User: The target is a UBX domain-containing protein: MPGIFSFGLIYISDPQTSLMIRFPDGNKQQLAVSRKSKLMALVLYVAENGFSNERYELVTNFPRRKLSYMDFELTLEDVGLYPQESVFVQAR
The starting antibody Fv is: VH: QVQLQQSGPELVRPGVSVKISCKGSGYTFTDDNMHWVKQSHAESLEWIGVINPDNGRTNYNQKFKDKATMTVDISSSTAYLELARLTSEDSAIYYCARLVIFEGEKDYWGQGTLVTVSS VL: DIVMTQTPKFLLVSAGDKVTITCKASQSVYKSLTWYQQKPGQSPKLLIYYVSHREAGVPDRFTGSGYGTDFTFTISTVQAEDLAVYFCQQHFRFPETFGGGTKVEIK

Predicted complex (target, then binder):
């Protein structure tokens, strides 16, 4: 079964990052994903949870930054979301 | 009113350590990072580091890693900067600050603490 | 470390002149950049955050622009009270470095 093997190899062989996604409604989700994942993937994940990029933005606190104005082709590692970090979802 | 009140001027001899305080008021102390900044003269601001009062997480400019120690006391809403083994190169004004990055925030700087190291 | 190269270091201008100050970052800081004003004997004061957003109470003669590595701060019509040192600071990566400062003096 080739299936998602080529995808799973990336996740298995790549260092992971642990993200705590904090939503405006108070819900939290912890993700363990490849640090080589694109920032776009995180933006899309948050949108699938009901928080579209048109109305919401992603921020961090240490350092304090808005991720949603960066190049979405950057990896999570490129934007400093490694080895673990909190990402906050807030209304624009 | 948010205020950052720093301890008074220090005149010290070389080799001594000093501990500068920065008391925050008018906000929830654990809600924001506290930055420390050194000013050796009018055209020189150097970022020393940052501390998150809620969890104690720190990041130091490598230049100051062996010189400066940042701590907080949540119960008194006070941040501290300790400077070790002072030399004349440590003579400067030291600021604590809450920095603005996003709209709706306002920066607050302490009044500065003058440290003078005399031989 | 991200080096912030600020130019010019010094400006002597007349009231009414346009002032332009540049910060160049050694690598992209995207939009994570602020501008401060420090008048003699005072603490630094935020003028512009997030490249181009004026802090409340800051006159509209102060503007900022840029993205990535190249940032510009402008005073469209300088006034006597604008005598100060101006600094940029990046907030993209630790250490959150400052530019070297620009002293603005009025004739």
């Amino acid at each position: 079964m080739p299936g998602i093997f080529s995808f799973g190899l990336i996740y298995i062989s790549d260092p992971q990052t642990s993200l705590m996604i904090r939503f405006p409604d108070g819900n939290k989700q912890q993700l363990a994903v490849s640090r080589k994942s694109k920032l776009m993937a995180l933006v899309l994940y948050v949108a699938e949870n009901g928080f579209s990029n048109e109305r919401y933005e992603l921020v961090t606190n240490f350092p304090r930054r808005k991720l949603s104005y960066m190049d979405f082709e950057l990896t999570l590692e490129d934007v400093g979301l490694y080895p673990q970090e909190s990402v906050f979802v807030q209304a624009r | 009113q948010v205020q950052l009140q720093q301890s008074g001027p220090e005149l010290v001899r070389p080799g001594v350590s000093v501990k500068i305080s920065c008391k925050g008021s008018g906000y929830t102390f654990t809600d924001d990072n506290m930055h420390w900044v050194k000013q050796s003269h009018a055209e020189s601001l150097e970022w020393i580091g940052v501390i998150n009062p809620d969890n104690g997480r720190t990041n130091y400019n490598q230049k100051f890693k062996d010189k400066a120690t940042m701590t907080v006391d949540i119960s008194s809403s006070t941040a501290y900067l300790e400077l070790a083994r002072l030399t004349s190169e440590d003579s400067a004004i030291y600021y604590c600050a809450r920095l603005v990055i996003f709209e709706g925030e306002k920066d607050y700087w302490g009044q500065g603490t003058l440290v003078t190291v005399s031989s | 470390d991200i080096v912030m190269t600020q130019t010019p270091k010094f400006l002597l201008v007349s009231a009414g002149d346009k002032v332009t100050i540049t910060c160049k970052a050694s690598q992209s800081v995207y939009k994570s950049l602020t501008w401060y004003q420090q008048k003699p004997g005072q603490s630094p004061k935020l003028l512009i955050y997030y490249v181009s957003h004026r802090e409340a109470g800051v006159p509209d003669r102060f503007t900022g622009s840029g993205y990535g590595t190249d940032f510009t701060f402008t005073i469209s019509t300088v006034q006597a009270e604008d005598l100060a040192v101006y600094f940029c600071q990046q907030h993209f990566r630790f250490p959150e470095t400052f530019g070297g400062g620009t002293k603005v003096e009025i004739k």
Where do they meet?

Model: With each chain numbered sequentially, the site centres on the target's N61–F62–P63 loop and the basic strand residues R64, R65 and K66, extending to Y69 and M70. All structures and outcomes here are predictions, with no measurements behind them.

User: Heavy-chain I101 rests against target R64. Does I101→S bring about stronger binding?

Model: No, predicted binding matches the start, which remains the parent sequence, the best design so far. Serine hydrogen-bonds to the R64 backbone. Heavy-chain D32 gains a salt bridge to R64 while heavy-chain E103 loses one to target K66, so the changes may cancel.

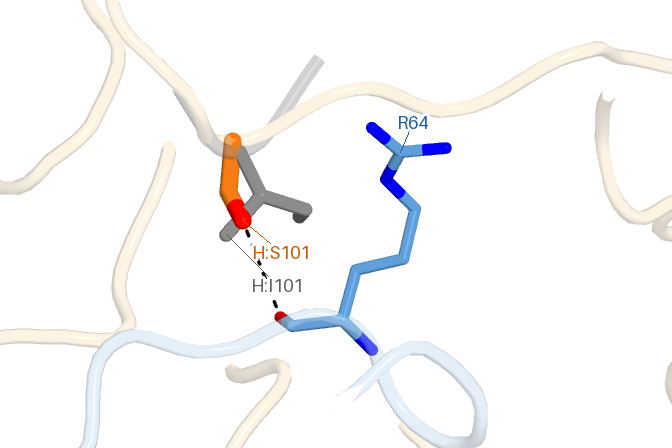
Heavy-chain I101→S beside target R64, with the old side chain gray, the new one orange and the target blue. Each close-up shows one of several predicted models, with close polar atoms joined by dashes; the text goes by what most predictions agree on, which may be fewer bonds.

User: Heavy-chain N33 hydrogen-bonds to the backbone of target N61 and touches F62. What happens with N33→D?

Model: Predicted binding deteriorates sharply, and no reliable pose emerges. Aspartate has a similar shape but adds a charge and lacks the amide donor, which may cost that hydrogen bond.

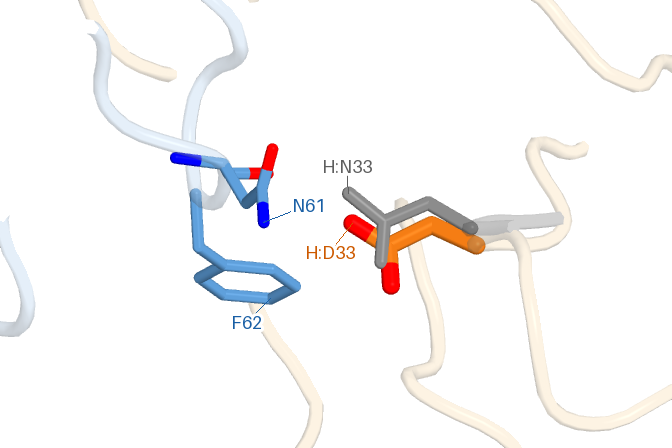
Heavy-chain N33→D, overlaid on the earlier pose near target N61 and F62.

User: Heavy-chain V50 also touches target F62. Is heavy-chain N33→H + V50→K predicted to be the better binder?

Model: No, far worse, with no dependable pose. A bulkier ring or a charge beside F62 could be responsible, but the substitutions cannot be separated.

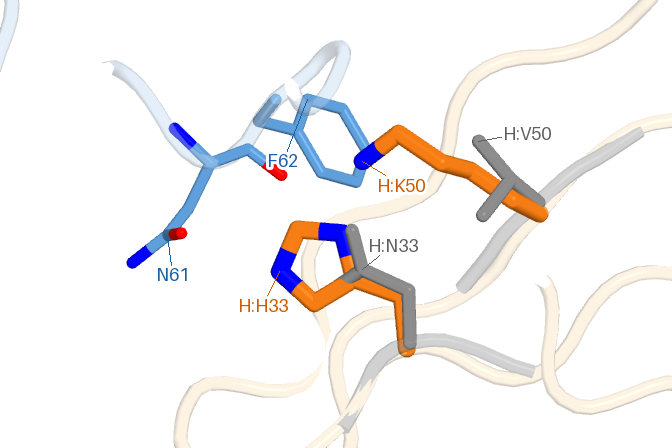
Heavy-chain N33→H + V50→K, overlaid on the earlier pose near target N61 and F62.

User: Heavy-chain E103 forms a salt bridge with target K66, near the target's like-charged E57. Light-chain Y50 lies against target K66 and Y69 and hydrogen-bonds to the K66 backbone. Does heavy-chain E103→D + light-chain Y50→G bind more tightly?

Model: Yes, it is predicted to, and both substitutions enter the parent sequence. D103 keeps both charged neighbours and adds a backbone hydrogen bond to target Q90, while G50 only grazes K66. Heavy-chain L99 and V100 now engage target R64, and heavy-chain I101 reaches target N61, though some packing on target F62 goes. The heavy-chain CDR3 loop may be better seated, but this step credits neither substitution alone.

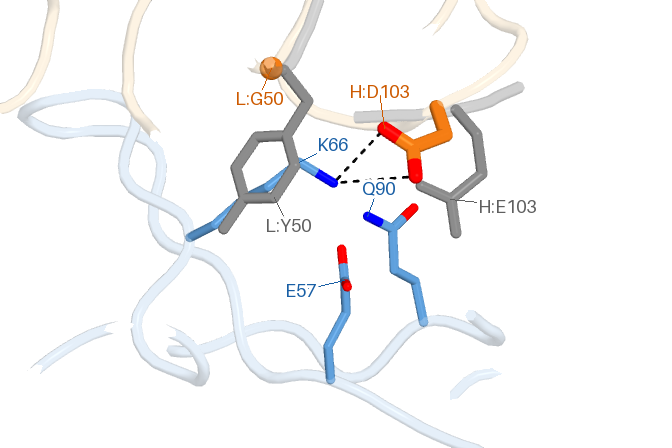
Heavy-chain E103→D + light-chain Y50→G near target E57, K66 and Q90, with the old binder overlaid on the new pose.

User: Light-chain G50 grazes target K66, and light-chain H53 has no consistent contact. What is the expected outcome of G50→Y + H53→K?

Model: Binding is likely impaired, so the parent sequence stays. The tyrosine meets K66, but K53 brings a positive charge near that same lysine, and heavy-chain F102 loses target F88 and Q90. Repulsion is a plausible cause, though not isolated here.

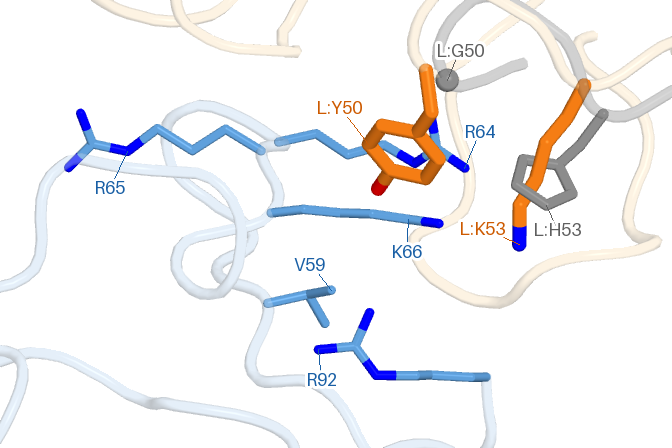
Light-chain G50→Y + H53→K near target R64, R65 and K66.

User: Heavy-chain L99 lies against target R64. Tell me plainly whether L99→F helps or harms.

Model: It helps predicted binding and joins the parent sequence. Phenylalanine keeps the R64 contact, while light-chain Y49 loses target K66. An aromatic face may suit arginine's flat, charged end better than leucine does.

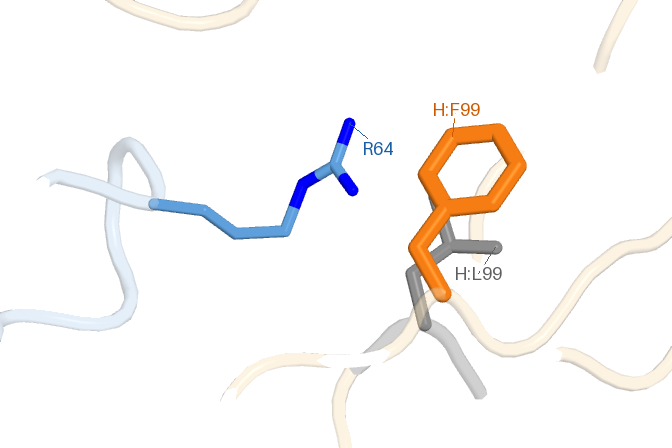
Heavy-chain L99→F beside target R64.

User: Heavy-chain I101 touches target N61 and R64. Light-chain H91 touches R64 and hydrogen-bonds to its backbone. Does heavy-chain I101→D + light-chain H91→Y strengthen binding?

Model: No, computed binding weakens greatly. D101 hardly reaches R64, Y91 touches it without the hydrogen bond, and heavy-chain D103 loses its bonds to target K66 and Q90. Either substitution could be unsettling the fit around the arginine.

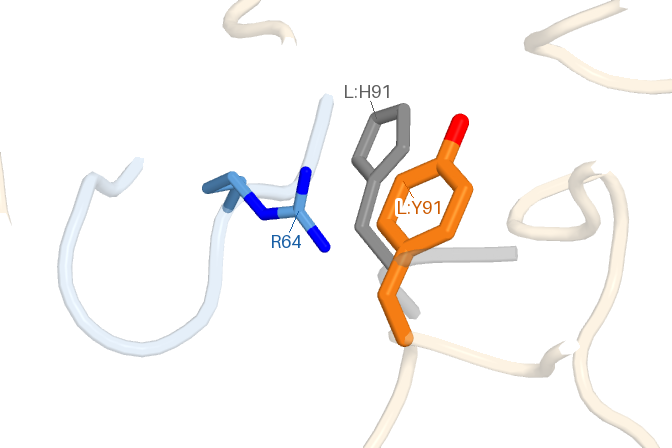
Light-chain H91→Y beside target R64.

User: Light-chain F94 covers target F62 and P63. What happens with heavy-chain I101→Q + light-chain F94→M?

Model: Modelled binding deteriorates badly. Q101 keeps target N61 and hydrogen-bonds to the T60 backbone but leaves R64, while M94 still meets F62 and P63. Losing the aromatic ring or the R64 packing might explain it.

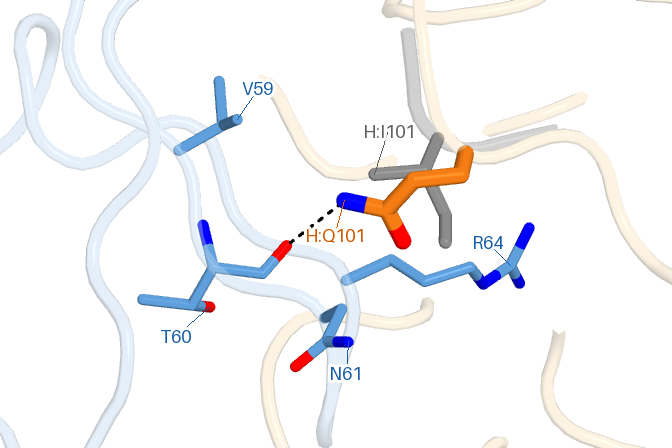
Heavy-chain I101→Q near target V59, T60, N61 and R64.

User: Light-chain K31 lies against target Y69. Is light-chain K31→Y + F94→I predicted to be better?

Model: No, far worse, and the complex has no trustworthy pose. The ring over target F62 and P63 is again missing, which is suggestive, but Y31 could also be responsible.

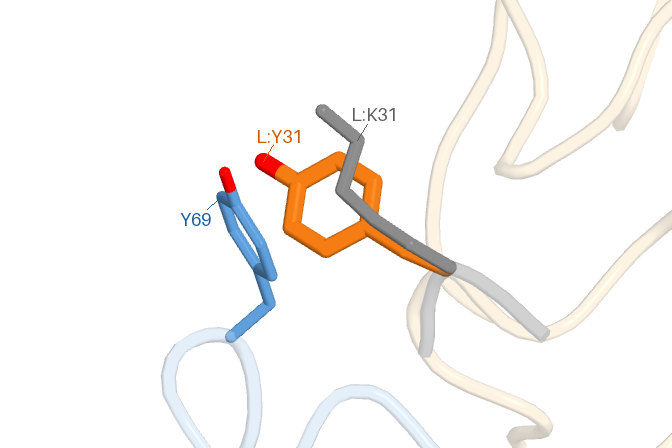
Light-chain K31→Y, overlaid on the earlier pose near target Y69.

User: Light-chain S32 just brushes target R64, R65 and K66. Does the S32→T variant bind more tightly?

Model: No, predicted binding is weaker. Threonine brushes target M70 instead. The light chain gains contacts with target L74 and D78, but heavy-chain I101 loses target N61 and heavy-chain D103 loses target Q90. The extra methyl may nudge the antibody out of position.

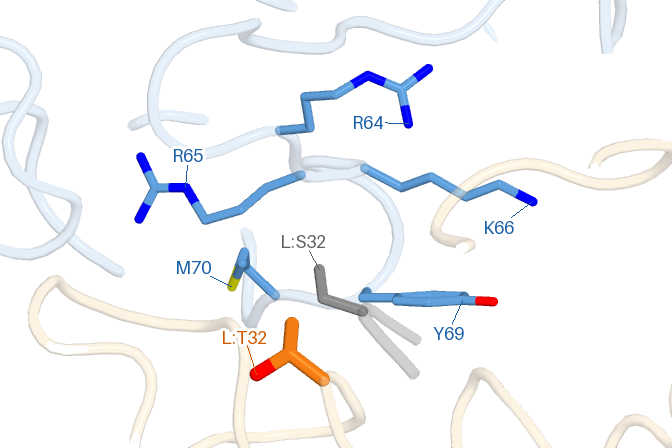
Light-chain S32→T near target R64, R65, K66 and M70.

User: Report the expected outcome of light-chain F94→W alone, at the contact with target F62 and P63.

Model: Binding is expected to be severely impaired. Tryptophan touches both residues, but heavy-chain N59 loses F62 as heavy-chain N33 gains it, and the hydrogen bond to target Q90 goes. The larger ring may crowd this spot, so being aromatic seems insufficient.

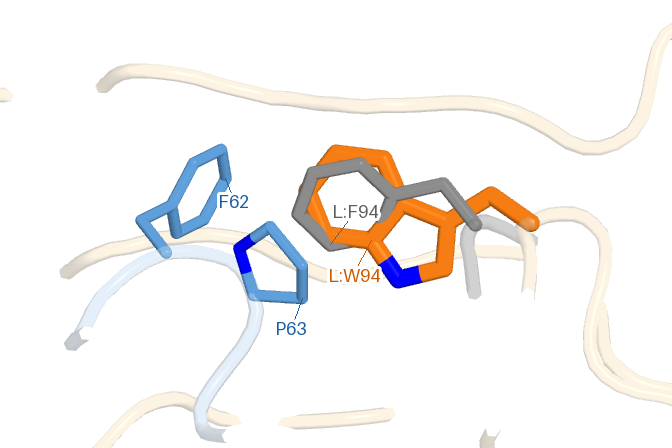
Light-chain F94→W beside target F62 and P63.

User: Light-chain F92 sits against target R65 and M70, with a backbone hydrogen bond to R65. Does F92→W help or harm?

Model: It harms predicted binding. Tryptophan makes the same contacts, so they do not explain the decline.

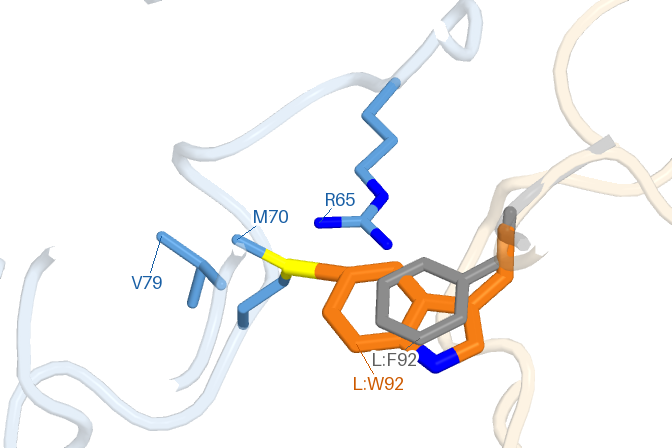
Light-chain F92→W near target R65, M70 and V79.

User: Heavy-chain N33 still hydrogen-bonds to the backbone of target N61. Does N33→R give stronger binding?

Model: No, computed binding is far weaker, without a credible pose. Arginine can donate hydrogen bonds but is probably too long here. Together with the aspartate and histidine variants, this suggests a need for a small, neutral amide.

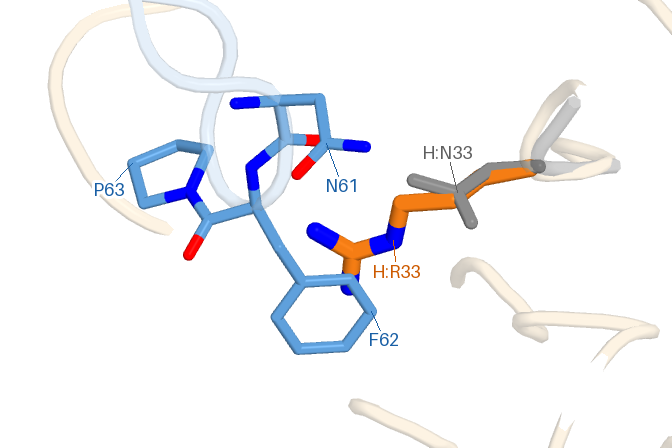
Heavy-chain N33→R, overlaid on the earlier pose near target N61, F62 and P63.

User: Heavy-chain I101 touches both target N61 and R64 in the current parent sequence. What happens with I101→S now?

Model: Predicted binding stays about level, and isoleucine is retained. Serine only skims target V59, N61 and R64, but heavy-chain F102 picks up N61 and heavy-chain D103 gains a hydrogen bond to target Q90, perhaps compensating.

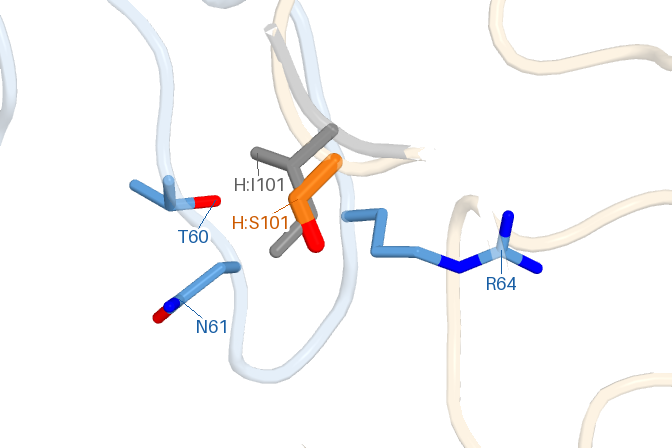
Heavy-chain I101→S near target T60, N61 and R64.

User: Light-chain G50 now has no lasting target contact. Is G50→Y predicted to be the better binder?

Model: Yes, predicted better, and it enters the parent sequence. Tyrosine lies against target R65 and K66, probably covering surface that glycine leaves bare, and light-chain H91 gains a hydrogen bond to target R64. This points to light-chain H53→K as the earlier liability, although that variant also lacks heavy-chain F99.

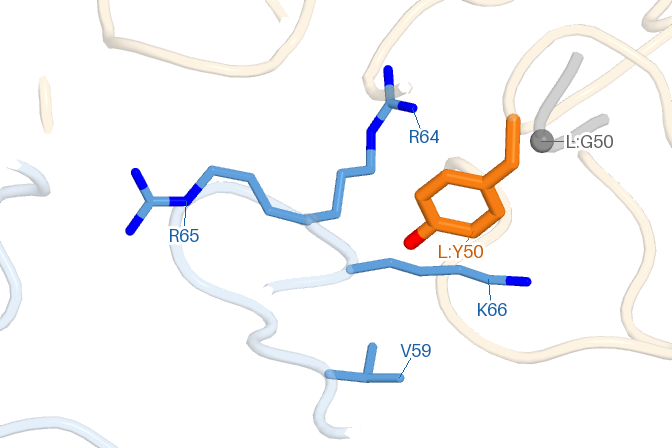
Light-chain G50→Y near target V59, R64, R65 and K66.

User: Heavy-chain T58 makes only glancing contact with target F62. What is the expected outcome of T58→N?

Model: Likely comparable, so the parent sequence stands. Asparagine's contact is just as marginal, which may be why it matters little.

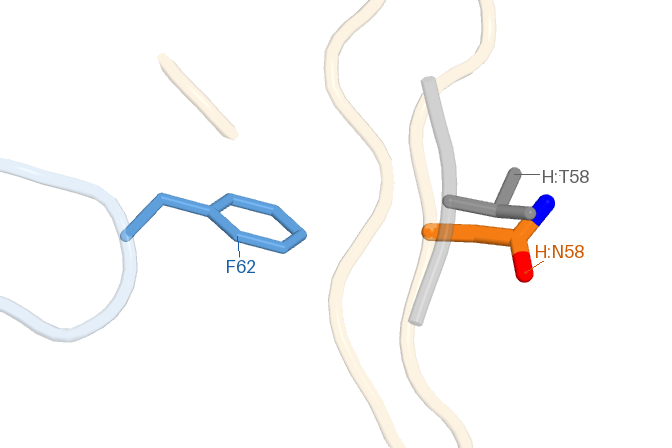
Heavy-chain T58→N beside target F62.

User: Which design is best overall?

Model: The predictions favor this one: VH: QVQLQQSGPELVRPGVSVKISCKGSGYTFTDDNMHWVKQSHAESLEWIGVINPDNGRTNYNQKFKDKATMTVDISSSTAYLELARLTSEDSAIYYCARFVIFDGEKDYWGQGTLVTVSS VL: DIVMTQTPKFLLVSAGDKVTITCKASQSVYKSLTWYQQKPGQSPKLLIYYVSHREAGVPDRFTGSGYGTDFTFTISTVQAEDLAVYFCQQHFRFPETFGGGTKVEIK
It carries heavy-chain L99→F + E103→D, with light-chain Y50 restored, and is predicted to bind far better than the start, with a confidently modelled interface.

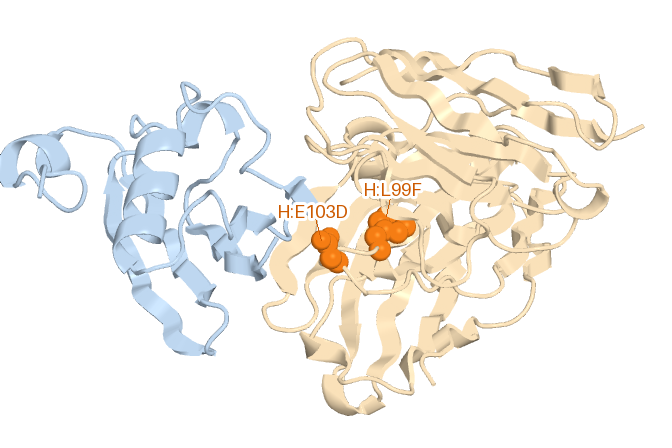
The final complex, with the target pale blue, the binder pale orange and side chains that differ from the start as orange spheres.

User: What does this target want from a binder?

Model: The predictions favor surrounding target R64 with an aromatic ring at heavy-chain F99, hydrogen bonds from light-chain Q89 and H91, and a salt bridge from light-chain E96. Further along, light-chain F92 covers target R65 and M70, light-chain Y50 covers target R65 and K66, and an acid at heavy-chain 103 pairs with K66. Aspartate seems preferable there, though it is never tested alone. Heavy-chain F102 adds packing against target V59, F88 and Q90.

At the target's N61–P63 loop, they favor a small amide at heavy-chain 33 and phenylalanine at light-chain 94. Every variant altering either is predicted to be far worse, though some carry a second substitution. Heavy-chain 101 tolerates serine, and heavy-chain 58 asparagine.

They disfavor tryptophan at light-chain 92 or 94, threonine at light-chain 32, charge at heavy-chain 33 and, less certainly, a positive charge beside target K66.